# Designing a minibinder against a bacterial VOC domain-containing protein

The most distinctive feature of this site is a phenylalanine on a target helix, exposed enough for a binder to cover its ring. Around it lie other nonpolar side chains, a scatter of acidic residues and a loop carrying a lysine and a proline. The target is a VOC domain-containing protein from bacteria; VOC (vicinal oxygen chelate) domains form a large family that includes many metal-dependent enzymes.

Target: MELTDGVWPDVLPAVEVRIARPTDNLADVVEFYCGALGLPELYRTSGDGYEVVMIGLPGDRYHLEFTSHESGSPGRAPTDENLLVFYFTTAEQMFDVVTRLGERGHKPVELDNPWWREHGALAFPDPDNWRIVLMPNPVPLAG

Starting design: MRTAEEIAEEIRDQVYDYFEEHEIEPGDSDAAYTVAFAAFAEFLDEIDDPEFYAELLRELREIIR

Predicted starting complex, target first:
């Protein structure tokens, strides 16, 4: 069964999605997402006290943006369960990423919902305590 | 005090036990890694050194693959 039957609401004809977050830890965030996790840095700019980094996400139409201002840009996650989830085709491909994260000092943490662990997910806090979850299979349709 | 290799072997043994209990075919490496990932939570409190954790991951790849 396909994840969707080819129908998206016509009333939302957007073509790209960007997830933008402030951060006081810009260098560490870029190291985590690009250096350790392996996402591509697409664009960087600075001016008027701002520094902005745009990072690519899978699927071409999704981006992360991190913005830091010299006067402060608090970006800490409001809970331990603010997640960004990456699904892999195979667990072995996920393990390559887990290994690279581990070699750079990133150890997984437990999530409160046991469903993630029971399905083999591993969660890694980023420098602002947002949790990156790695799933060893494509999006589960039936649970 | 356990070595990274000993913990990796423990995880592998848990994977094999899981396969037996659920009648999963031997050699399914994706299932093996998935079960191993689920087992990590049991050992996270034992692993408080990032370099030790990285070594554990290398040992797991050698004995699961």
């Amino acid at each position: 069964m396909e994840l969707t039957d080819g129908v998206w609401p016509d009333v939302l004809p957007a073509v790209e999605v960007r997830i933008a977050r402030p951060t006081d830890n810009l260098a560490d965030v870029v190291e985590f997402y690009c250096g350790a996790l392996g996402l591509p840095e697409l664009y960087r700019t600075s001016g008027d006290g701002y520094e902005v980094v745009m990072i690519g996400l899978p699927g071409d139409r999704y981006h992360l943006e991190f913005t830091s201002h010299e006067s402060g840009s608090p970006g800490r996650a409001p809970t331990d369960e603010n997640l960004l989830v990456f699904y892999f085709t195979t667990a072995e491909q996920m393990f390559d990423v887990v290994t690279r994260l581990g070699e750079r000092g990133h150890k997984p943490v437990e999530l409160d919902n046991p469903w993630w662990r029971e399905h083999g997910a591993l969660a890694f806090p980023d420098p602002d305590n947002w949790r990156i979850v790695l799933m060893p299979n494509p999006v589960p349709l039936a649970g | 005090m356990r070595t990274a290799e000993e913990i990796a072997e423990e995880i592998r043994d848990q994977v094999y036990d899981y396969f037996e209990e659920h009648e999963i075919e031997p050699g399914d490496s994706d299932a093996a890694y998935t079960v191993a990932f689920a087992a990590f939570a049991e050992f996270l409190d034992e692993i408080d050194d990032p370099e030790f954790y990285a070594e554990l991951l290398r040992e797991l790849r050698e004995i699961i693959r």

The structures and binding outcomes described here all come from computer models; none has been measured in an experiment.

The exposed phenylalanine is F95 of the target. The binder is a 65-residue minibinder that meets the site with its second and third helices and the loop between them. From the second helix, Y33 and F37 reach F95, F37 and F40 cover L122, and D30 hydrogen-bonds to the backbone of A91 and E92. L44 lies against P108 and V109. From the third helix, L57 covers F95 and V98, R61 pairs with D96, and Y53 sits over G102, K107 and P108. Each design below is compared with the working design, meaning the best one at that point.

## 1. D30N/L57W

Consider D30N/L57W, which is predicted to worsen binding. The working design stays as it was. On the second helix, D30 touches T90 and A91 of the target and hydrogen-bonds to the backbone of A91 and E92. N30 keeps the bond to A91 and gains one to N137, but loses the bond to E92. On the third helix, W57 still covers F95 and V98 and also reaches L122. Elsewhere, T34 loses P136 and L44 loses V109. The larger tryptophan may disturb its neighbors, though with two mutations made together the cause can't be assigned to either.

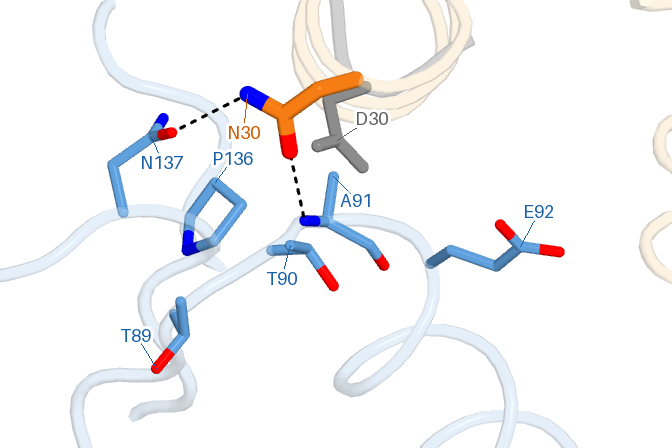
Close-up of D30N, with the old side chain in gray, the new one in orange and target residues, including T90, A91, E92 and N137, in blue. Here and below, any dashes link polar atoms that lie close in one sampled model; some don't hold up in repeat predictions, and the text doesn't count them.

## 2. Y53F

The Y53F variant is thought to leave this binder far better able to bind the target, and it becomes the working design. Y53 sits on the third helix against G102, K107 and P108, and its hydroxyl makes no hydrogen bond to the target. F53 keeps all three contacts and adds V98 and F124, both nonpolar. The likely reason is polarity: without the hydroxyl, the ring is better suited to greasy surroundings. Smaller shifts accompany the change. S29 gains a hydrogen bond with E92 and F37 gains V98, while T34 loses P136. This is a single mutation, so the predicted gain belongs to it alone.

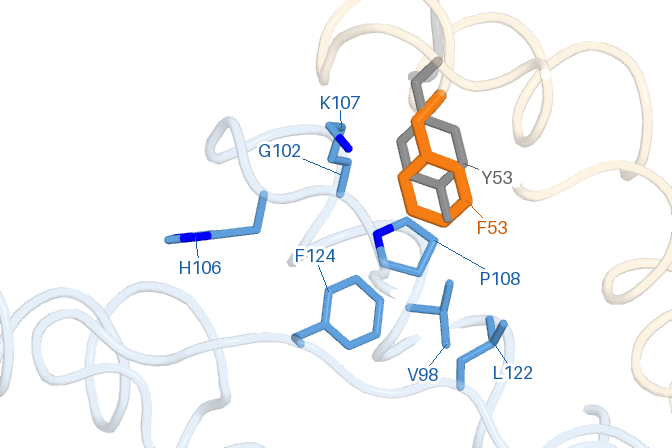
Close-up of Y53F beside target residues V98, G102, K107, P108 and F124.

## 3. S29G

The S29G variant will presumably show binding on par with the working design, which is kept. S29, on the second helix, hydrogen-bonds with E92 of the target. Glycine has no side chain to make that bond, and G29 is left with only a marginal touch on E92. F37 also loses its contact with P136. Since the predicted outcome hardly moves, the S29 bond probably contributes little, as can happen when a polar pair gives up contact with water to form.

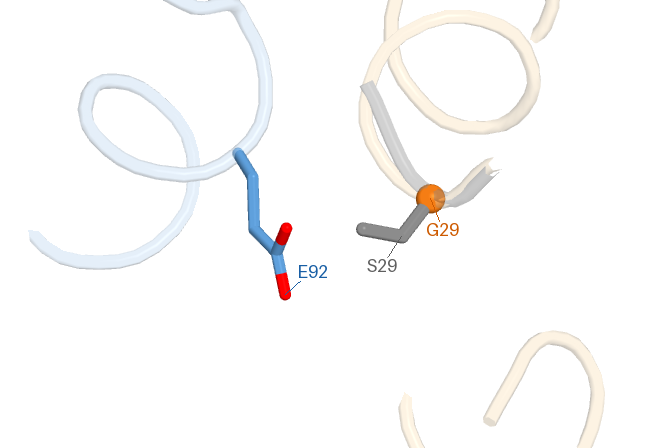
Close-up of S29G beside target residue E92.

## 4. A38S/F40I

As a result of A38S/F40I, predicted affinity increases, and this pair is carried forward into the working design. Both positions are on the second helix. A38 has only slight contact with G120 of the target, while the side chain of S38 hydrogen-bonds to the backbone of R117 and G120. At position 40, phenylalanine and isoleucine both cover L122, so the nonpolar contact survives in a smaller side chain. T34 regains P136 and L44 regains V109, while S29 loses its hydrogen bond with E92. The new serine bonds are a plausible source of the gain, but the mutations were made together and their shares are unknown.

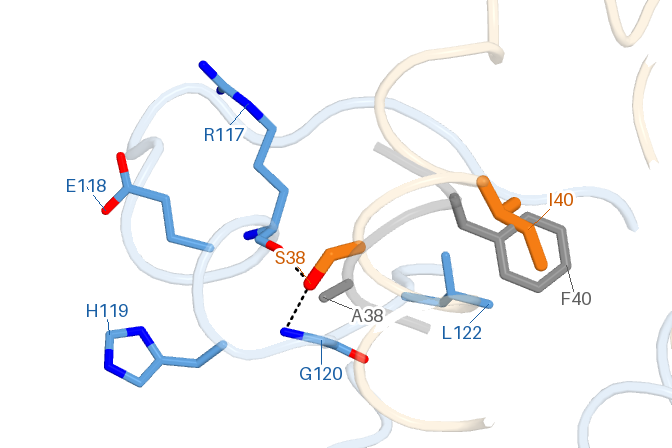
Close-up of A38S and F40I beside target residues R117, G120 and L122.

## 5. F37I/L44H

Consider F37I/L44H, which is predicted to worsen binding by a wide margin. The working design is unchanged. F37 lies at the center of the second helix's contact, touching A91, M94, F95, V98, G120, L122 and P136 of the target. I37 keeps A91, M94, F95 and L122 but loses the rest. H44 still touches P108, V109 and E110, and its side chain adds a hydrogen bond to the backbone of E110. Nearby, S38 loses both of its hydrogen bonds and T34 loses P136. Isoleucine is probably too small to span what the phenylalanine ring covers, although the histidine may also contribute to the loss.

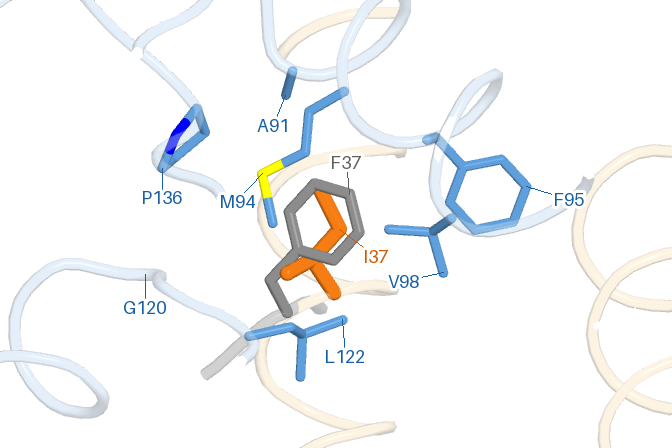
Close-up of F37I beside target residues A91, M94, F95, V98, G120, L122 and P136.

## 6. I40Q

The I40Q variant is thought to leave this binder less able to bind the target, so I40 stays in the working design. I40 rests on L122 of the target from the second helix. Q40 touches the same leucine, but with a polar side chain. T34 loses P136 and L44 loses V109, while the backbone of I47, in the loop, gains a hydrogen bond to K107. The mutation is made alone, so the predicted loss is its own. A polar amide is likely a poor partner for a leucine.

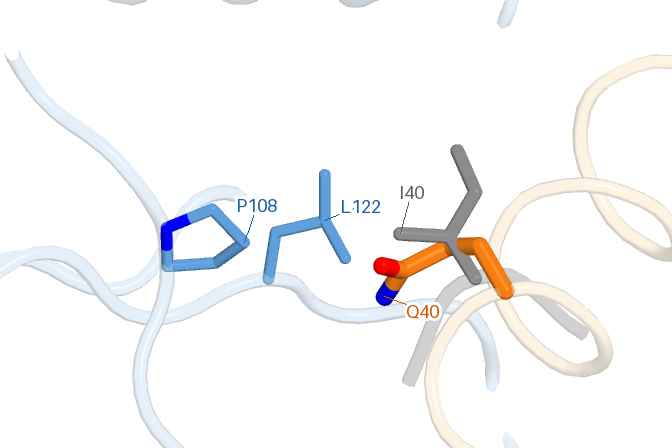
Close-up of I40Q beside target residues P108 and L122.

## 7. R61E

The R61E variant will presumably show binding on par with the working design, which stays as it is. R61, on the third helix, forms salt bridges with E92 and D96 of the target and touches F95. E61 still touches F95, but its charge is now the same sign as that of the two acidic residues, and both salt bridges are gone. A clear penalty might be expected, yet none is predicted, and the contacts don't explain why. The model seems to give these salt bridges little weight.

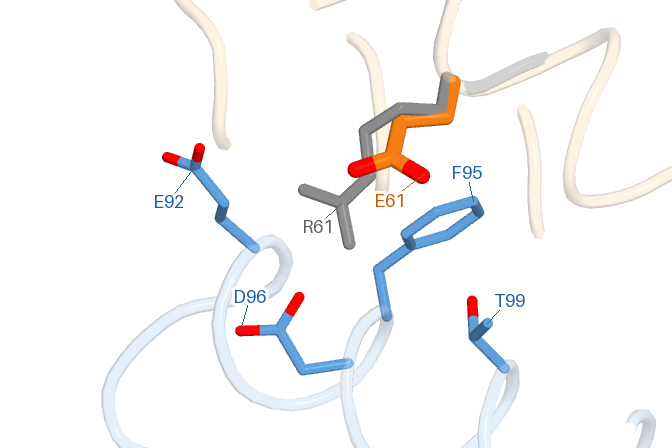
Close-up of R61E beside target residues E92, F95 and D96.

## 8. F53T/A54Y

As a result of F53T/A54Y, predicted affinity drops sharply, and the working design is retained. On the third helix, F53 covers V98, G102, K107, P108 and F124 of the target. T53 loses V98, G102 and F124 and has only faint contact with H106, K107 and P108. Next to it, Y54 makes fuller contact with G102 and E103 than A54 does. T34 loses P136, F37 loses V98 and P50 loses H106. The small, partly polar threonine probably cannot replace the phenylalanine ring, but the new tyrosine could also be at fault.

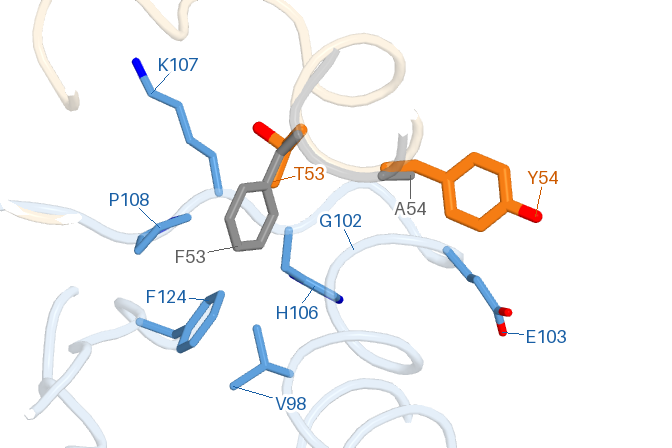
Close-up of F53T and A54Y beside target residues V98, G102, E103, K107, P108 and F124.

## 9. S29R/F53I

Consider S29R/F53I, which is predicted to worsen binding by a large amount. The working design does not change. R29, on the second helix, forms a salt bridge with E92 of the target, where S29 has only light contact. R58, on the third helix, gains another with E103. At position 53, however, isoleucine keeps just a slight touch on V98 and loses G102, K107, P108 and F124. Isoleucine is nonpolar too, so the trouble is probably its smaller size and lack of a ring. Two new charge pairs do not offset the predicted loss, though the effect of S29R isn't isolated.

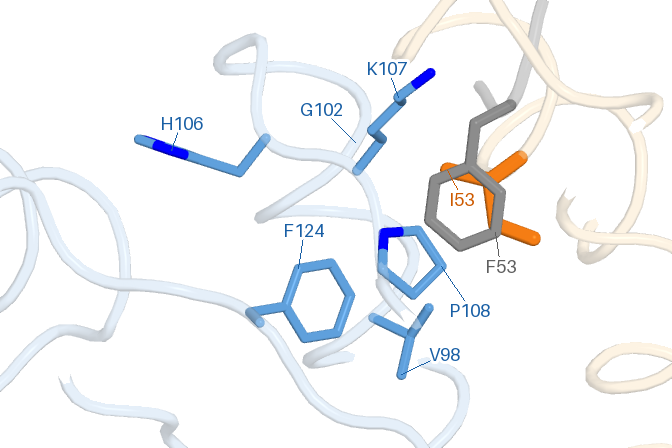
Close-up of F53I beside target residues V98, G102, K107, P108 and F124.

## 10. F37I/S38N

The F37I/S38N variant is thought to leave this binder less able to bind the target, and the working design is kept. As in the earlier F37I design, I37 holds A91, M94, F95 and L122 of the target but gives up V98, G120 and P136. Beside it on the second helix, S38 hydrogen-bonds to the backbone of R117 and G120, while N38 makes neither bond and only grazes G120. T34 also loses P136, and P50 loses H106. Reduced nonpolar coverage by the smaller I37 is a likely factor, with the lost hydrogen bonds as another. The two can't be separated here.

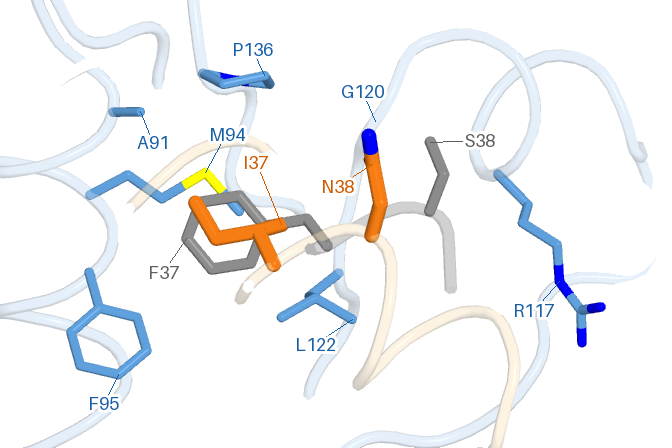
Close-up of F37I and S38N beside target residues A91, F95, R117, G120, L122 and P136.

## 11. D30W/L57Y

The D30W/L57Y variant is predicted to show much weaker binding than the working design, which carries on unchanged. D30, on the second helix, touches T90 of the target and hydrogen-bonds to the backbone of A91. L57, on the third, covers F95 and V98. For this pair the model does not settle on a reliable placement of the binder, so there are no new contacts to interpret. Tryptophan cannot replace the charge of D30, which may matter, but the result does not say which mutation does the harm.

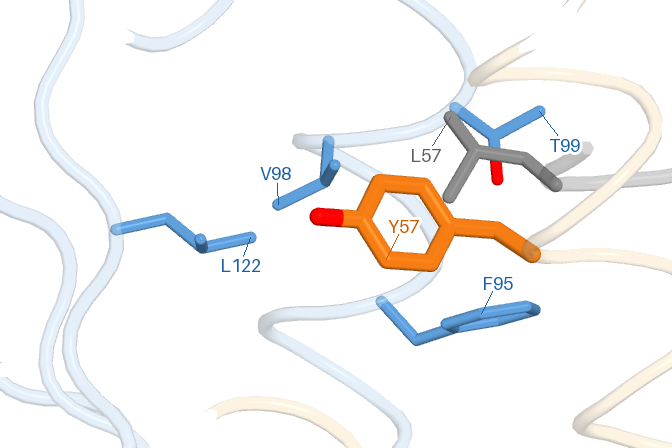
Close-up of L57Y beside target residues F95, V98, T99 and L122.

## 12. F53V/L60Q

As a result of F53V/L60Q, predicted affinity falls steeply, and the working design stays in place. Both residues are on the third helix: F53 covers V98, G102, K107, P108 and F124 of the target, and L60 touches F95. Here too the model gives no dependable placement, so the new contacts are unknown. Both mutations reduce nonpolar character or bulk, valine by being smaller than phenylalanine and glutamine by being polar. That fits the predicted loss on a greasy surface, but how much each contributes is open.

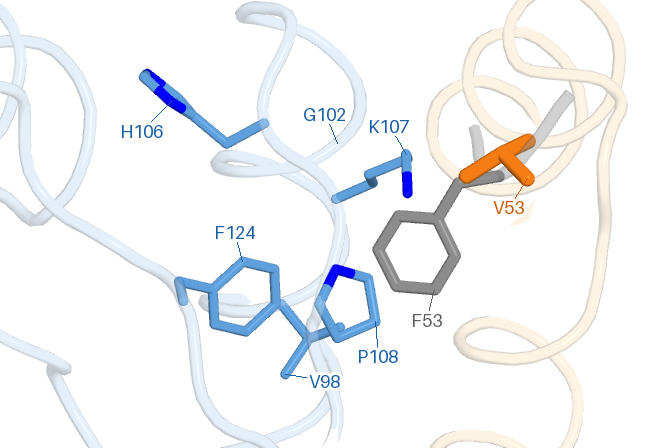
Close-up of F53V, with the variant laid onto the earlier design's pose, beside target residues V98, G102, K107, P108 and F124.

## 13. Y33N

Consider Y33N, which is predicted to leave binding about where it was. The working design keeps its tyrosine. Y33, on the second helix, touches A91, E92 and F95 of the target. N33 is smaller and polar, and keeps A91 and F95 but not E92. F37 loses V98 and L60 loses F95 as well. These losses look unfavorable on paper, yet the prediction barely registers them, and the contacts don't show what compensates. Position 33 probably sits where a large aromatic side chain is not essential.

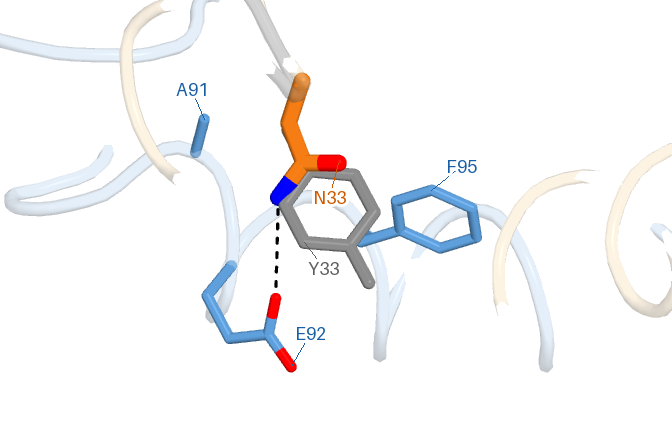
Close-up of Y33N beside target residues A91, E92 and F95.

## 14. D49K/L57E

The D49K/L57E variant is thought to leave this binder far less able to bind the target, so neither mutation is taken up. D49, in the loop, has only a light touch on K107 of the target, and K49 has no lasting contact. On the third helix, L57 covers F95 and V98, while E57 keeps F95 alone. L56 gains contact with F95, but F37 loses V98 and P50 loses G105 and H106. A charged glutamate is a poor match for nonpolar F95 and V98, which likely explains part of the drop, though the effect of the lysine isn't isolated.

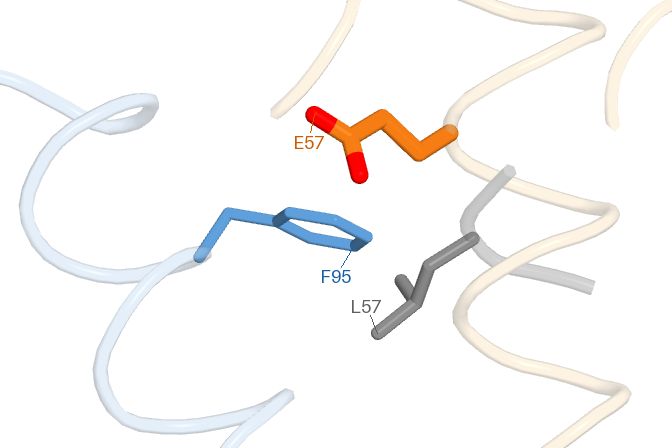
Close-up of L57E, with the old binder laid onto the new pose, beside target residue F95.

## 15. A41N/P50A

The A41N/P50A variant is predicted to show stronger binding than the working design, and it takes over that role. On the second helix, A41 touches R117 of the target. N41 keeps that contact, and its side chain adds a hydrogen bond to the backbone of A121. On the third helix, A50 holds G105 and H106 but loses the contact P50 has with K107. The backbone of I47 now hydrogen-bonds to K107, while F37 loses V98. The new asparagine bond is a reasonable explanation for the gain, but the pair is not split, so P50A may matter as much or more.

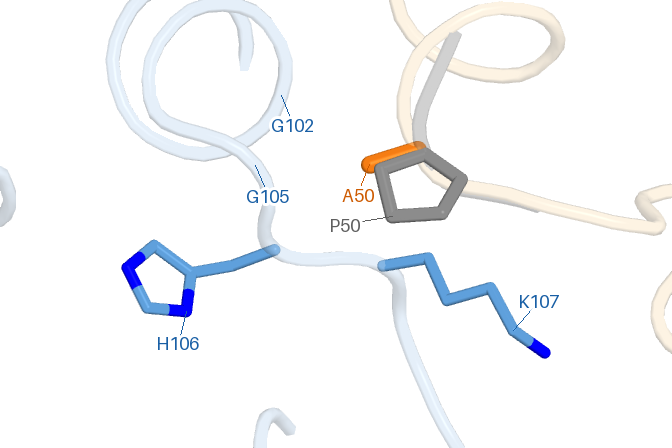
Close-up of P50A beside target residues G102, G105, H106 and K107.

## 16. L44K/F53L

As a result of L44K/F53L, affinity is predicted to decrease greatly, and the working design is left alone. L44, on the second helix, covers P108, V109 and E110 of the target. K44 forms a salt bridge with E110 but loses P108 and V109. On the third helix, L53 keeps P108 and F124 and loses V98, G102 and K107. I40 loses L122 too, while F37 regains V98 and R58 gains a salt bridge with E103. Leucine is greasy but has no ring, and it probably covers too little here. The exchange of nonpolar contact for charge at position 44 may also cost binding.

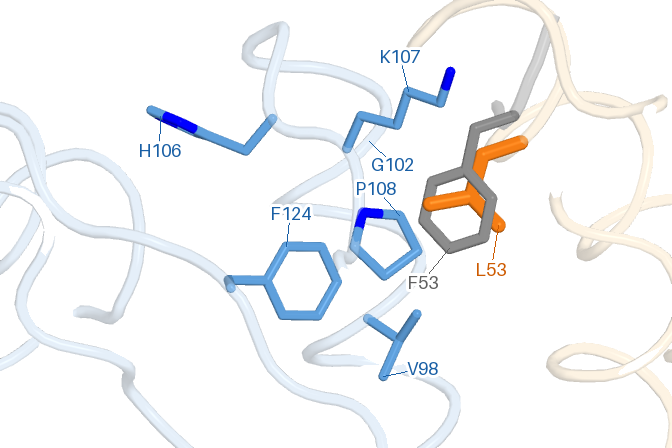
Close-up of F53L beside target residues V98, G102, K107, P108 and F124.

## 17. F53V/L60V

Consider F53V/L60V, which is predicted to worsen binding severely. The working design remains. This time the placement can be read. V53 still touches G102, K107 and P108 of the target but has lost V98 and F124, the nonpolar pair that F53 also covers. V60 keeps its contact with F95. S38 loses its hydrogen bond to the backbone of G120, and A50 gains G102. Valine is probably too small for position 53, although the shorter side chain at position 60 could share the blame.

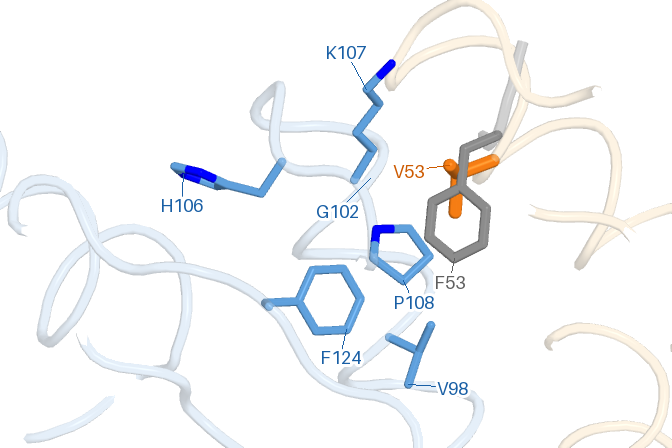
Close-up of F53V beside target residues V98, G102, K107, P108 and F124.

## 18. T34G/L60F

The T34G/L60F variant is thought to leave this binder just as able to bind the target, and the working design is not replaced. T34, on the second helix, touches P136 of the target, whereas G34 has no side chain and comes only marginally near A91 and G120. On the third helix, F60 stays on F95 as L60 does. Both side chains at position 60 are nonpolar, which suits F95. The pair as a whole is predicted to be neutral, but a small loss at one position could hide a small gain at the other.

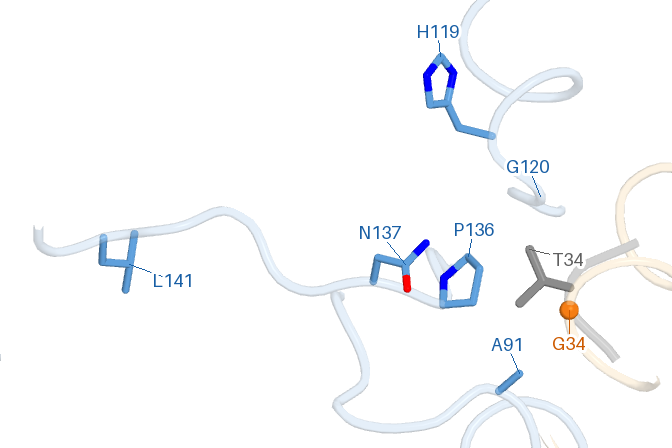
Close-up of T34G beside target residues A91, G120 and P136.

## 19. L57Y/L60S

The L57Y/L60S variant is predicted to show much weaker binding than the working design, which therefore stands. On the third helix, Y57 keeps F95 and V98 of the target, adds T99, and makes a side-chain hydrogen bond to the backbone of F95. S60, in contrast, has no lasting contact, where L60 touches F95. The backbone hydrogen bond from I47 to K107 is lost as well. Y57 gains contacts on paper, so its own contacts don't explain the drop. Losing a nonpolar side chain at position 60 is one likely contributor.

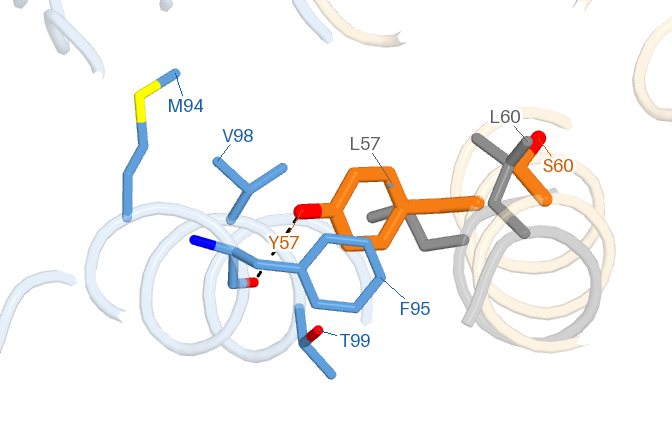
Close-up of L57Y and L60S beside target residues F95, V98 and T99.

## The best design

The best design overall is the one carrying A38S, F40I, A41N, P50A and Y53F. It is predicted to bind far better than the starting design, and its modelled interface is a confident one.

Final design: MRTAEEIAEEIRDQVYDYFEEHEIEPGDSDAAYTVAFSAINEFLDEIDDAEFFAELLRELREIIR

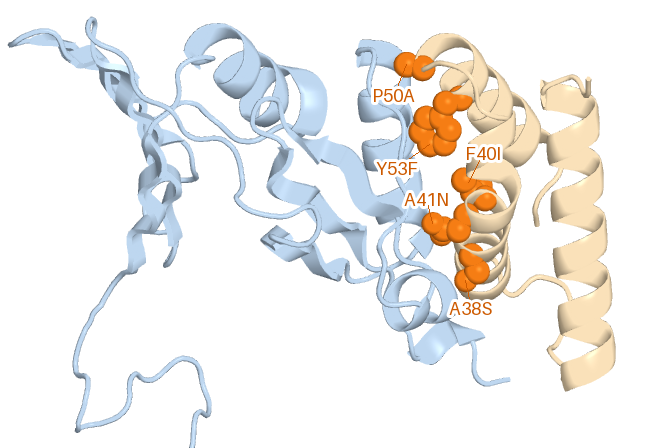
The whole final complex, with the target in pale blue, the binder in pale orange and the side chains that differ from the start as orange spheres.

## What this target wants from a binder

The predictions favor a nonpolar core built around F95, with polar side chains kept for places where they can reach the target's backbone.

Position 53 carries the clearest lesson. It wants phenylalanine, which covers V98, G102, K107, P108 and F124. Tyrosine is predicted to be far worse in a direct comparison. Threonine, isoleucine, valine and leucine all appear in designs predicted to do far worse, though each came with a second mutation.

Position 37 also favors phenylalanine, since both designs with isoleucine there are predicted to lose binding, again alongside other changes. Position 57 favors leucine against F95 and V98: tryptophan, tyrosine and glutamate all come with predicted losses, none tested alone. Position 40 wants a nonpolar side chain on L122, and glutamine on its own is predicted to weaken binding. Leucine at 44 is the safer choice beside P108 and V109, as histidine and lysine appear only in designs predicted to do far worse. At 60, leucine or phenylalanine looks acceptable, while glutamine, valine and serine remain doubtful.

Small polar side chains seem to suit positions 38 and 41, where S38 and N41 hydrogen-bond to the backbone of R117, G120 and A121. Aspartate at 30 does a similar job at A91 and E92, and both replacements tried there came in designs predicted to lose binding. Alanine at 50 is favored only as A41N's partner.

Positions 29, 33 and 61 look tolerant, since S29G, Y33N and R61E are each predicted to be neutral alone. They are reasonable places to adjust other properties of the binder. The main things to avoid are shrinking the ring at 53, placing charge against F95 and V98, and counting on a new salt bridge to make up for lost nonpolar contact.